Biochemist: The binder covers a surface of 7,8-dihydroneopterin aldolase from a Saprospirales bacterium, made up of a short helix, a nearby strand and a long loop.

The target is MPSIKIENARFFCHHGYYEEEAILGNEFSVDICVDLADFSEYINDQLDNTVNYENLYAICRDVMKGERKKLLESLAEEMCERIKSMRGNVVMIKVNVAKLNPPLSGRVDRSVVEYVWKS

The starting design, a 69-residue minibinder, is GLSREERRERRQEAVPRQYRASVRRLRARYDEQYANSGSGGDQEALDRDHHRQRLQLMRRYARLMLAIQ

Folding the sequences together gives this model.
Amino acid sequence: MPSIKIENARFFCHHGYYEEEAILGNEFSVDICVDLADFSEYINDQLDNTVNYENLYAICRDVMKGERKKLLESLAEEMCERIKSMRGNVVMIKVNVAKLNPPLSGRVDRSVVEYVWKS
Amino acid sequence: GLSREERRERRQEAVPRQYRASVRRLRARYDEQYANSGSGGDQEALDRDHHRQRLQLMRRYARLMLAIQ
Repeated sequence: MPSIKIENARFFCHHGYYEEEAILGNEFSVDICVDLADFSEYINDQLDNTVNYENLYAICRDVMKGERKKLLESLAEEMCERIKSMRGNVVMIKVNVAKLNPPLSGRVDRSVVEYVWKS
Repeated sequence: GLSREERRERRQEAVPRQYRASVRRLRARYDEQYANSGSGGDQEALDRDHHRQRLQLMRRYARLMLAIQ
């Protein structure tokens, strides 16, 4: 079962629940993993699947740079829905949206929302 | 010199940059203080103090951004 991934895609954005976050912004990291049902036929070395890492990054970028969301879950869901609408043979999508250096009590490098969809 | 609008635009870029630099310095100090702490309750106090300072920094720079006109 082949997977296509984007890891640690970085964005400075104004997503978040609090007014200070909307004003000041935060740094985010996004990971996306997509499993394909039928990948065994790529022996001919052609770009004939409809999901590749360029498409994943474009969706990630467009969602992250698009409409501000208060909840990070909303970003992950939107990315997932766009990936699903691109392809019919996707069997699993995992999206991690991380806020880097979150303002929490304690030494936390990132807080992460993970959204998983399975066919 | 710069027009009123050009000065405003420069502040709108500079304040977030200053904020991010301040957050990085605050975190570096916190990491250093944590590394120098022994086992015990001092780490919990460091966590609370750092959290308070982080929120204060956020509030201060948010106010600066809102005041730009």

Structural biologist: Two binder helices lie across target F12, the helical patch of E20, I23 and L24, and the loop from N101 to D109. All structures and binding effects here are computed, not measured.

Biochemist: The start is our first working design. In the binder's first helix, Y19 rests on target L24; H50, in the second, has no steady partner. Could Y19F+H50F give a tighter hold?

Structural biologist: No, a far looser one is predicted, with no reliable placement of the binder. The tyrosine's hydroxyl may matter, though H50F could also be responsible.

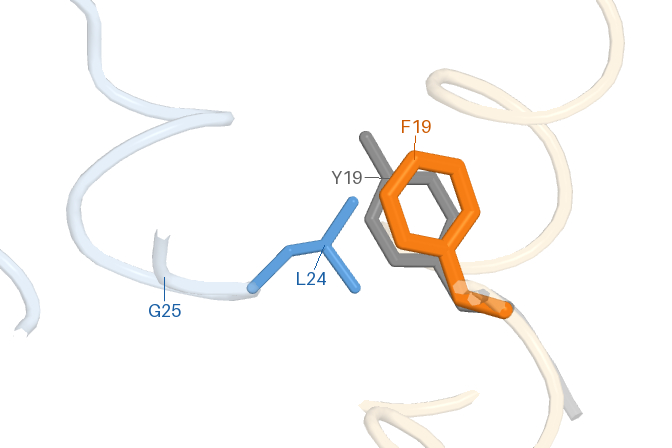
Y19F beside target L24 and G25, with the old side chain gray, the new one orange and target residues blue. Dashes in these pictures mark polar contacts in a single prediction; the text counts only contacts that most of the models share.

Biochemist: D31 forms a salt bridge with target R107, and A62 sits against target E20, I23 and L24. What would you expect from D31I+A62V?

Structural biologist: Probably weaker binding. I31 only grazes R107, V62 loses I23, and binder R27 loses its hydrogen bond to target V108. Isoleucine cannot pair with a charge, and valine may crowd a spot suited to alanine.

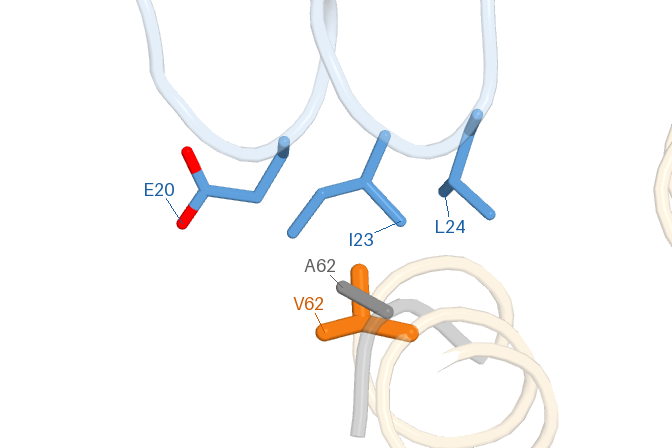
A62V with target E20, I23 and L24.

Biochemist: Y19 touches target L24, while L55 skims target P103. Is Y19V+L55V bad news for binding?

Structural biologist: Yes, predicted binding suffers badly, and the docking becomes uncertain. Both side chains shorten, and valine favors helices less, so reach or helix stability may be lost.

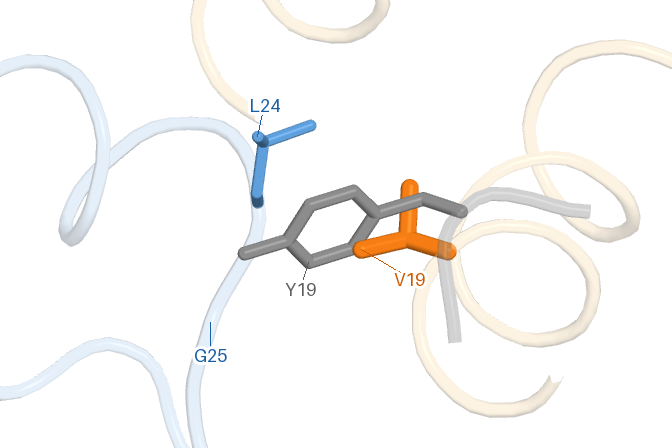
Y19V near target L24 and G25.

Biochemist: Y19L+Y34L replaces the rings against target L24 and R107, respectively. Keep or toss?

Structural biologist: Toss; computed binding worsens sharply, with no dependable arrangement. Leucine suits helices, so the missing aromatic surfaces are a likelier cause.

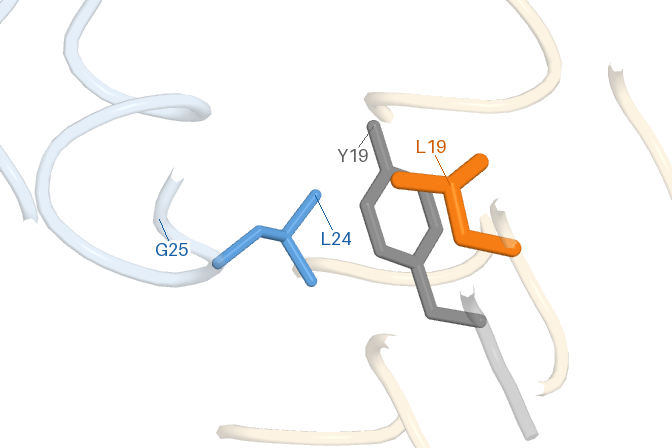
Y19L near target L24 and G25.

Biochemist: R27 hydrogen-bonds to target N101 and the V108 backbone, and pairs with D109 near the like-charged R107. R59 brushes target E20. Could R27K+R59I tighten the hold?

Structural biologist: No, the predicted hold stays similar, so the working design stands. K27 merely leans on N101, and I59 still brushes E20. Losing those bonds costs surprisingly little; perhaps retaining a positive charge near D109 is enough.

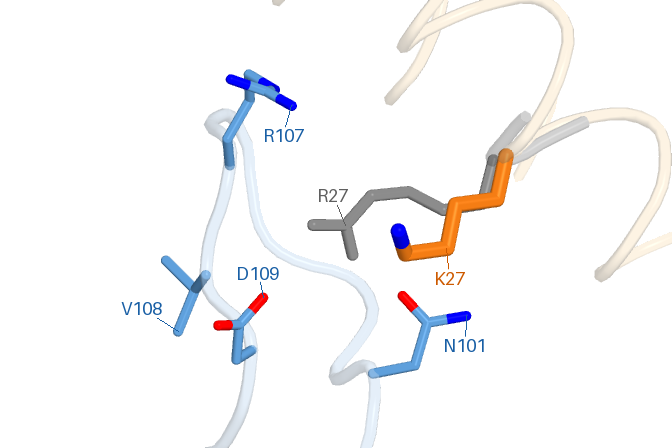
R27K among target N101, R107, V108 and D109.

Biochemist: What should R27M+D47N do, given R27's bonds to the target loop and D47's contact with target G106?

Structural biologist: Probably weaken binding. M27 lies against target R107 without those bonds, N47 hardly reaches S105 and G106, and binder Y34 loses R107. Removing either charge could explain it.

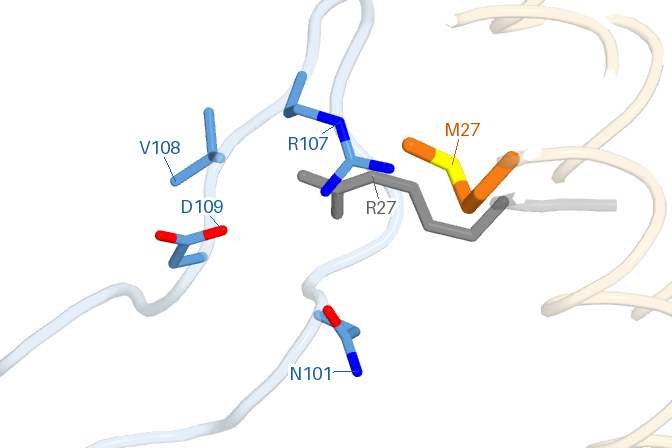
R27M with target N101, R107, V108 and D109.

Biochemist: Y19 and A62 both touch target L24, and A62 also meets E20 and I23. Is Y19R+A62R bad news?

Structural biologist: Yes, very bad in the prediction, which finds no convincing fit. Two long, charged side chains probably suit this largely hydrophobic patch poorly.

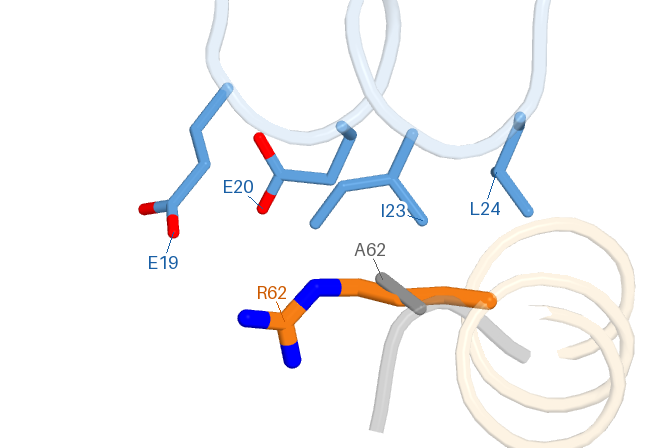
A62R beside target E19, E20, I23 and L24.

Biochemist: H51 hydrogen-bonds to the target's P103 backbone and touches L104 and S105, while R27 bonds farther along that loop. R27Q+H51R: keep or toss?

Structural biologist: Toss; modelled binding worsens. Q27 only rests on target R107, and R51 retains just S105. Glutamine lacks the charge for D109, and flexible arginine may cover the loop less well than a ring.

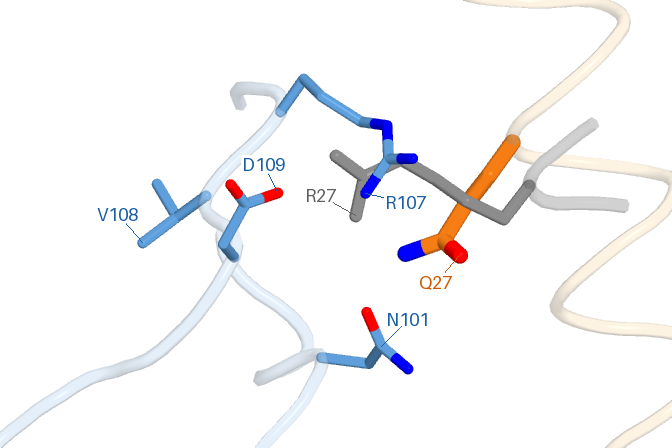
Target N101, R107, V108 and D109 around R27Q.

Biochemist: R54 touches target P103 and hydrogen-bonds to the backbone of N101, a partner it shares with R27. Could R27N+R54Q tighten the hold?

Structural biologist: No, a looser hold is predicted, and the binder's position is uncertain. Shorter, neutral amides may fail to reach the loop.

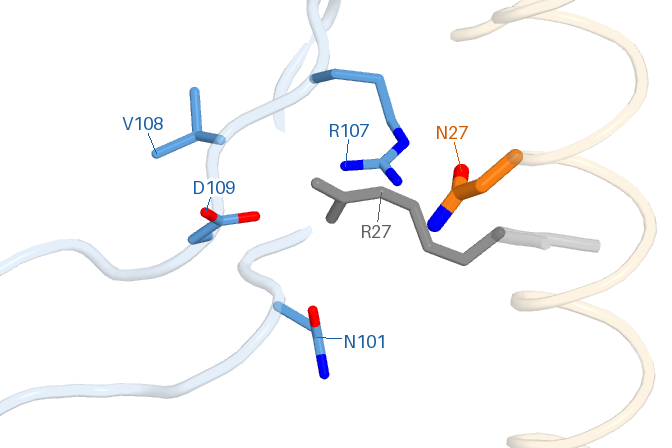
R27N with target N101, R107, V108 and D109.

Biochemist: L55 grazes target P103, and Y61 lies against target L24. What do you expect of L55N+Y61Q?

Structural biologist: Probably much weaker binding, with no trustworthy complex. Polar amides likely make poor substitutes for the second helix's hydrophobic surface.

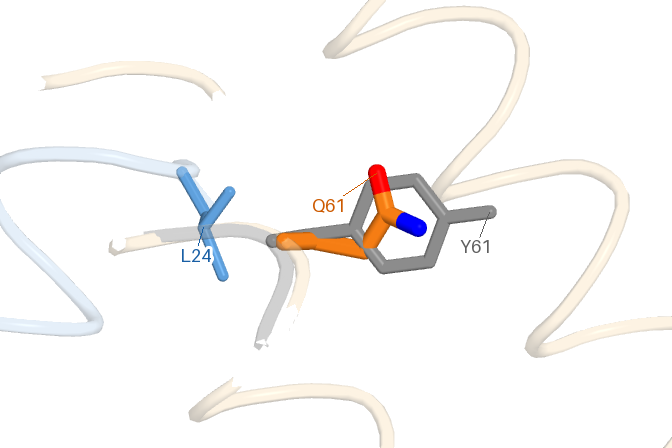
Y61Q beside target L24.

Biochemist: R20 contacts target F12, and Y30 covers target G106 and R107. Is R20D+Y30A bad news?

Structural biologist: Yes, predicted binding suffers. D20 has no steady partner, A30 scarcely meets R107, and binder R27 loses its hydrogen bonds. Binder R54 gains one to the target's P102 backbone, apparently too little to offset the shortened side chains.

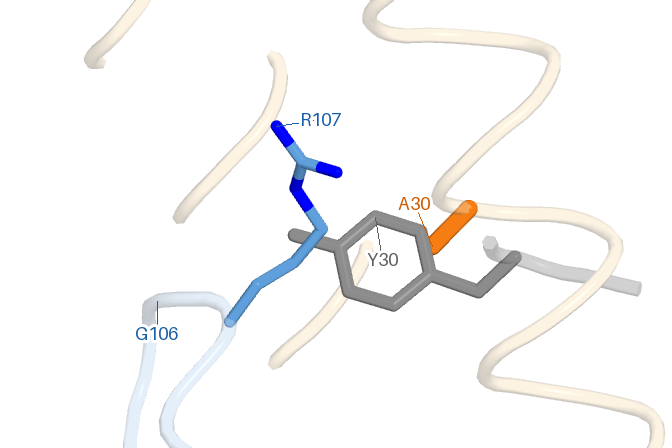
Y30A beside target G106 and R107.

Biochemist: R27T+D31N changes the residues forming salt bridges with target D109 and R107, respectively. Keep or toss?

Structural biologist: Toss; computed binding falls. T27 makes no lasting contact, N31 just brushes R107, and binder Y30 and D47 lose target G106. The complementary charges probably help seat this loop.

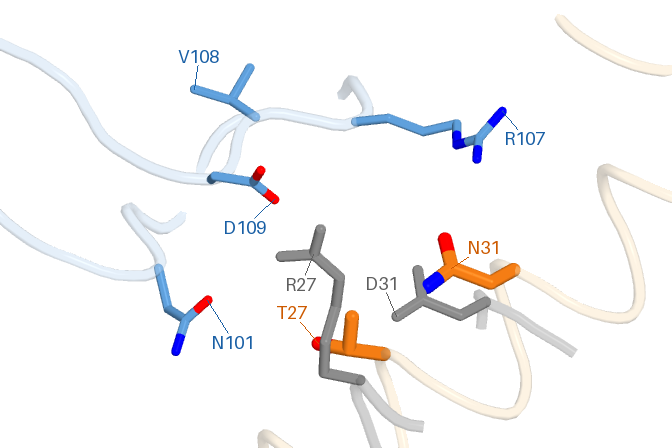
R27T+D31N with target N101, R107, V108 and D109.

Biochemist: P16 has no steady partner, while H51 bonds to the target's P103 backbone and touches L104 and S105. Could P16L+H51F tighten the hold?

Structural biologist: Yes, a tighter hold is predicted, and this becomes the working design. L16 reaches target L24, as does binder M58. F51 gives up the hydrogen bond but covers P103, L104 and S105. Added hydrophobic contact or a steadier helix without proline could explain the gain.

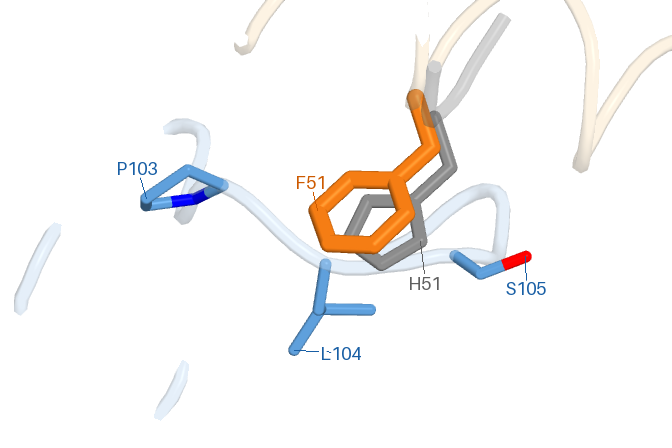
H51F against target P103, L104 and S105.

Biochemist: In this working design, R20 touches target F12 and forms a salt bridge with target E27; Y61 meets target L24. What should R20K+Y61W do?

Structural biologist: Probably strengthen binding, so both replacements carry forward. K20 keeps F12 without the salt bridge, and W61 stays on L24. Binder L16 shifts from L24 to F12, while M65 gains L24 and M58 loses it. The larger ring may improve the fit, but the two effects aren't separable.

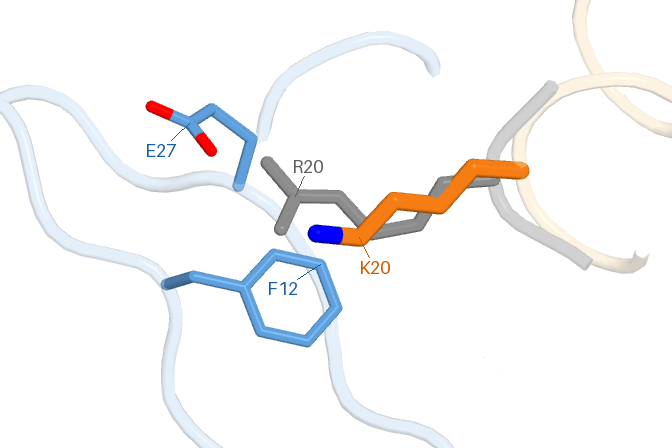
R20K with target F12 and E27.

Biochemist: Y19 still rests on target L24, and D31 pairs with target R107. Is Y19M+D31Y bad news?

Structural biologist: Yes, predicted binding suffers greatly, with no settled placement. Losing the ring at 19 or the charge at 31 would each fit earlier rounds.

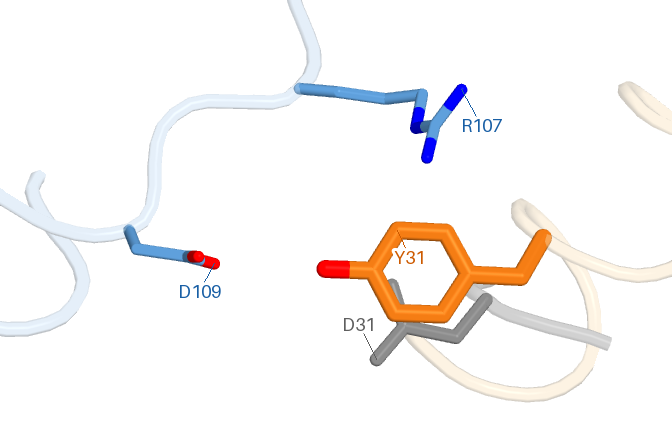
D31Y near target R107 and D109.

Biochemist: L16 now touches target F12, and R48 skims target S105. L16P+R48E: keep or toss?

Structural biologist: Toss; modelled binding worsens greatly. P16 has no steady contact, binder M65 loses target L24, and E48 still skims S105. That points toward leucine mattering at 16, though the charge reversal may contribute.

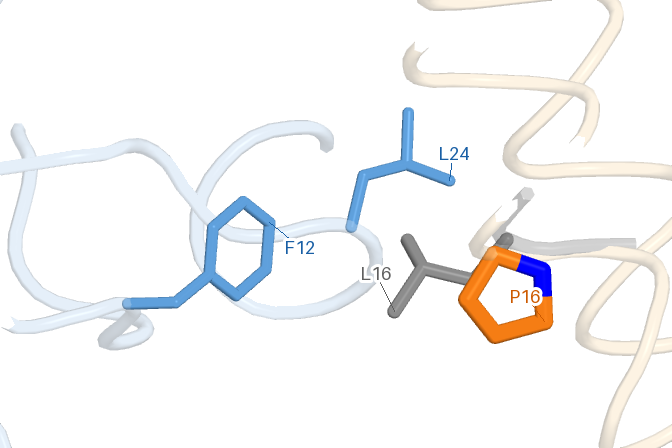
L16P near target F12 and L24.

Biochemist: K20 lies against target F12, and L66 against target I23. Could K20H+L66F tighten the hold?

Structural biologist: No, the predicted hold loosens. H20 keeps F12 and adds a hydrogen bond to the target's L24 backbone, but F66 loses I23. Binder L16 trades F12 for L24, and M65 loses L24. The disturbed packing seemingly outweighs the new bond.

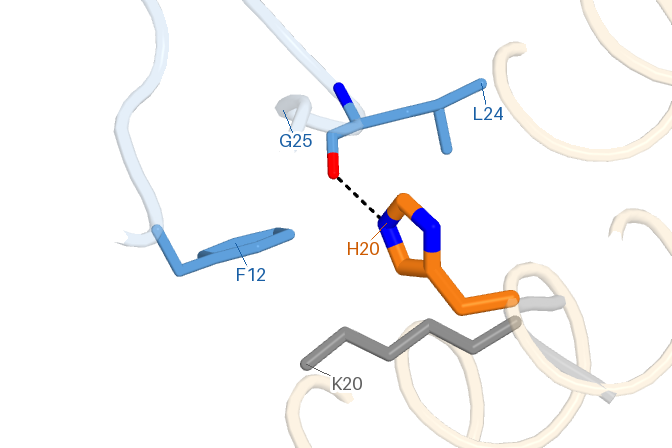
K20H with target F12, L24 and G25.

Biochemist: Which design comes out best?

Structural biologist: The one carrying P16L+H51F and R20K+Y61W. It is predicted to bind far better than the start, with a confidently modelled interface.

Its sequence is GLSREERRERRQEAVLRQYKASVRRLRARYDEQYANSGSGGDQEALDRDHFRQRLQLMRRWARLMLAIQ

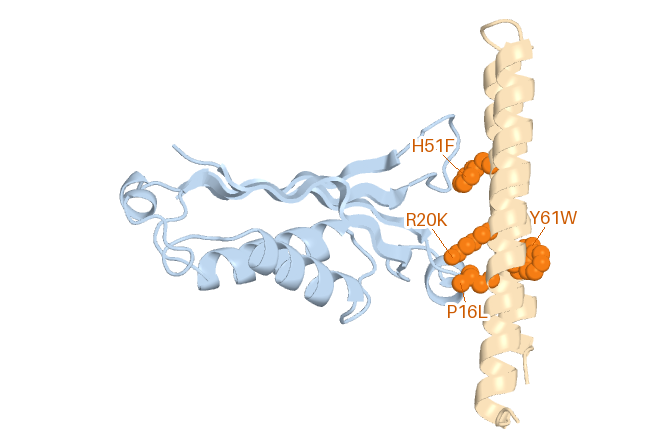
The final complex, with the target pale blue, the binder pale orange and side chains differing from the start as orange spheres.

Biochemist: What does this target want from a binder?

Structural biologist: The predictions favor hydrophobic cover for target F12, I23 and L24, using binder L16, Y19, W61, M65, L66 and a small A62, with K20 alongside F12. Binder L55 and M58 meet target Y18.

At the target loop, they favor F51 over P103 to S105, Y30 and Y34 against R107, and D47 by G106. Polar contacts come from R54 bonding to the N101 backbone, an acid at 31 facing R107, and arginine, or possibly lysine, at 27 near D109.

They argue against replacing Y19, neutralizing 27 or 31, returning proline to 16, enlarging 62 or 66, and putting a polar amide at 61. Every replacement comes paired with another, so each single-position preference remains an inference.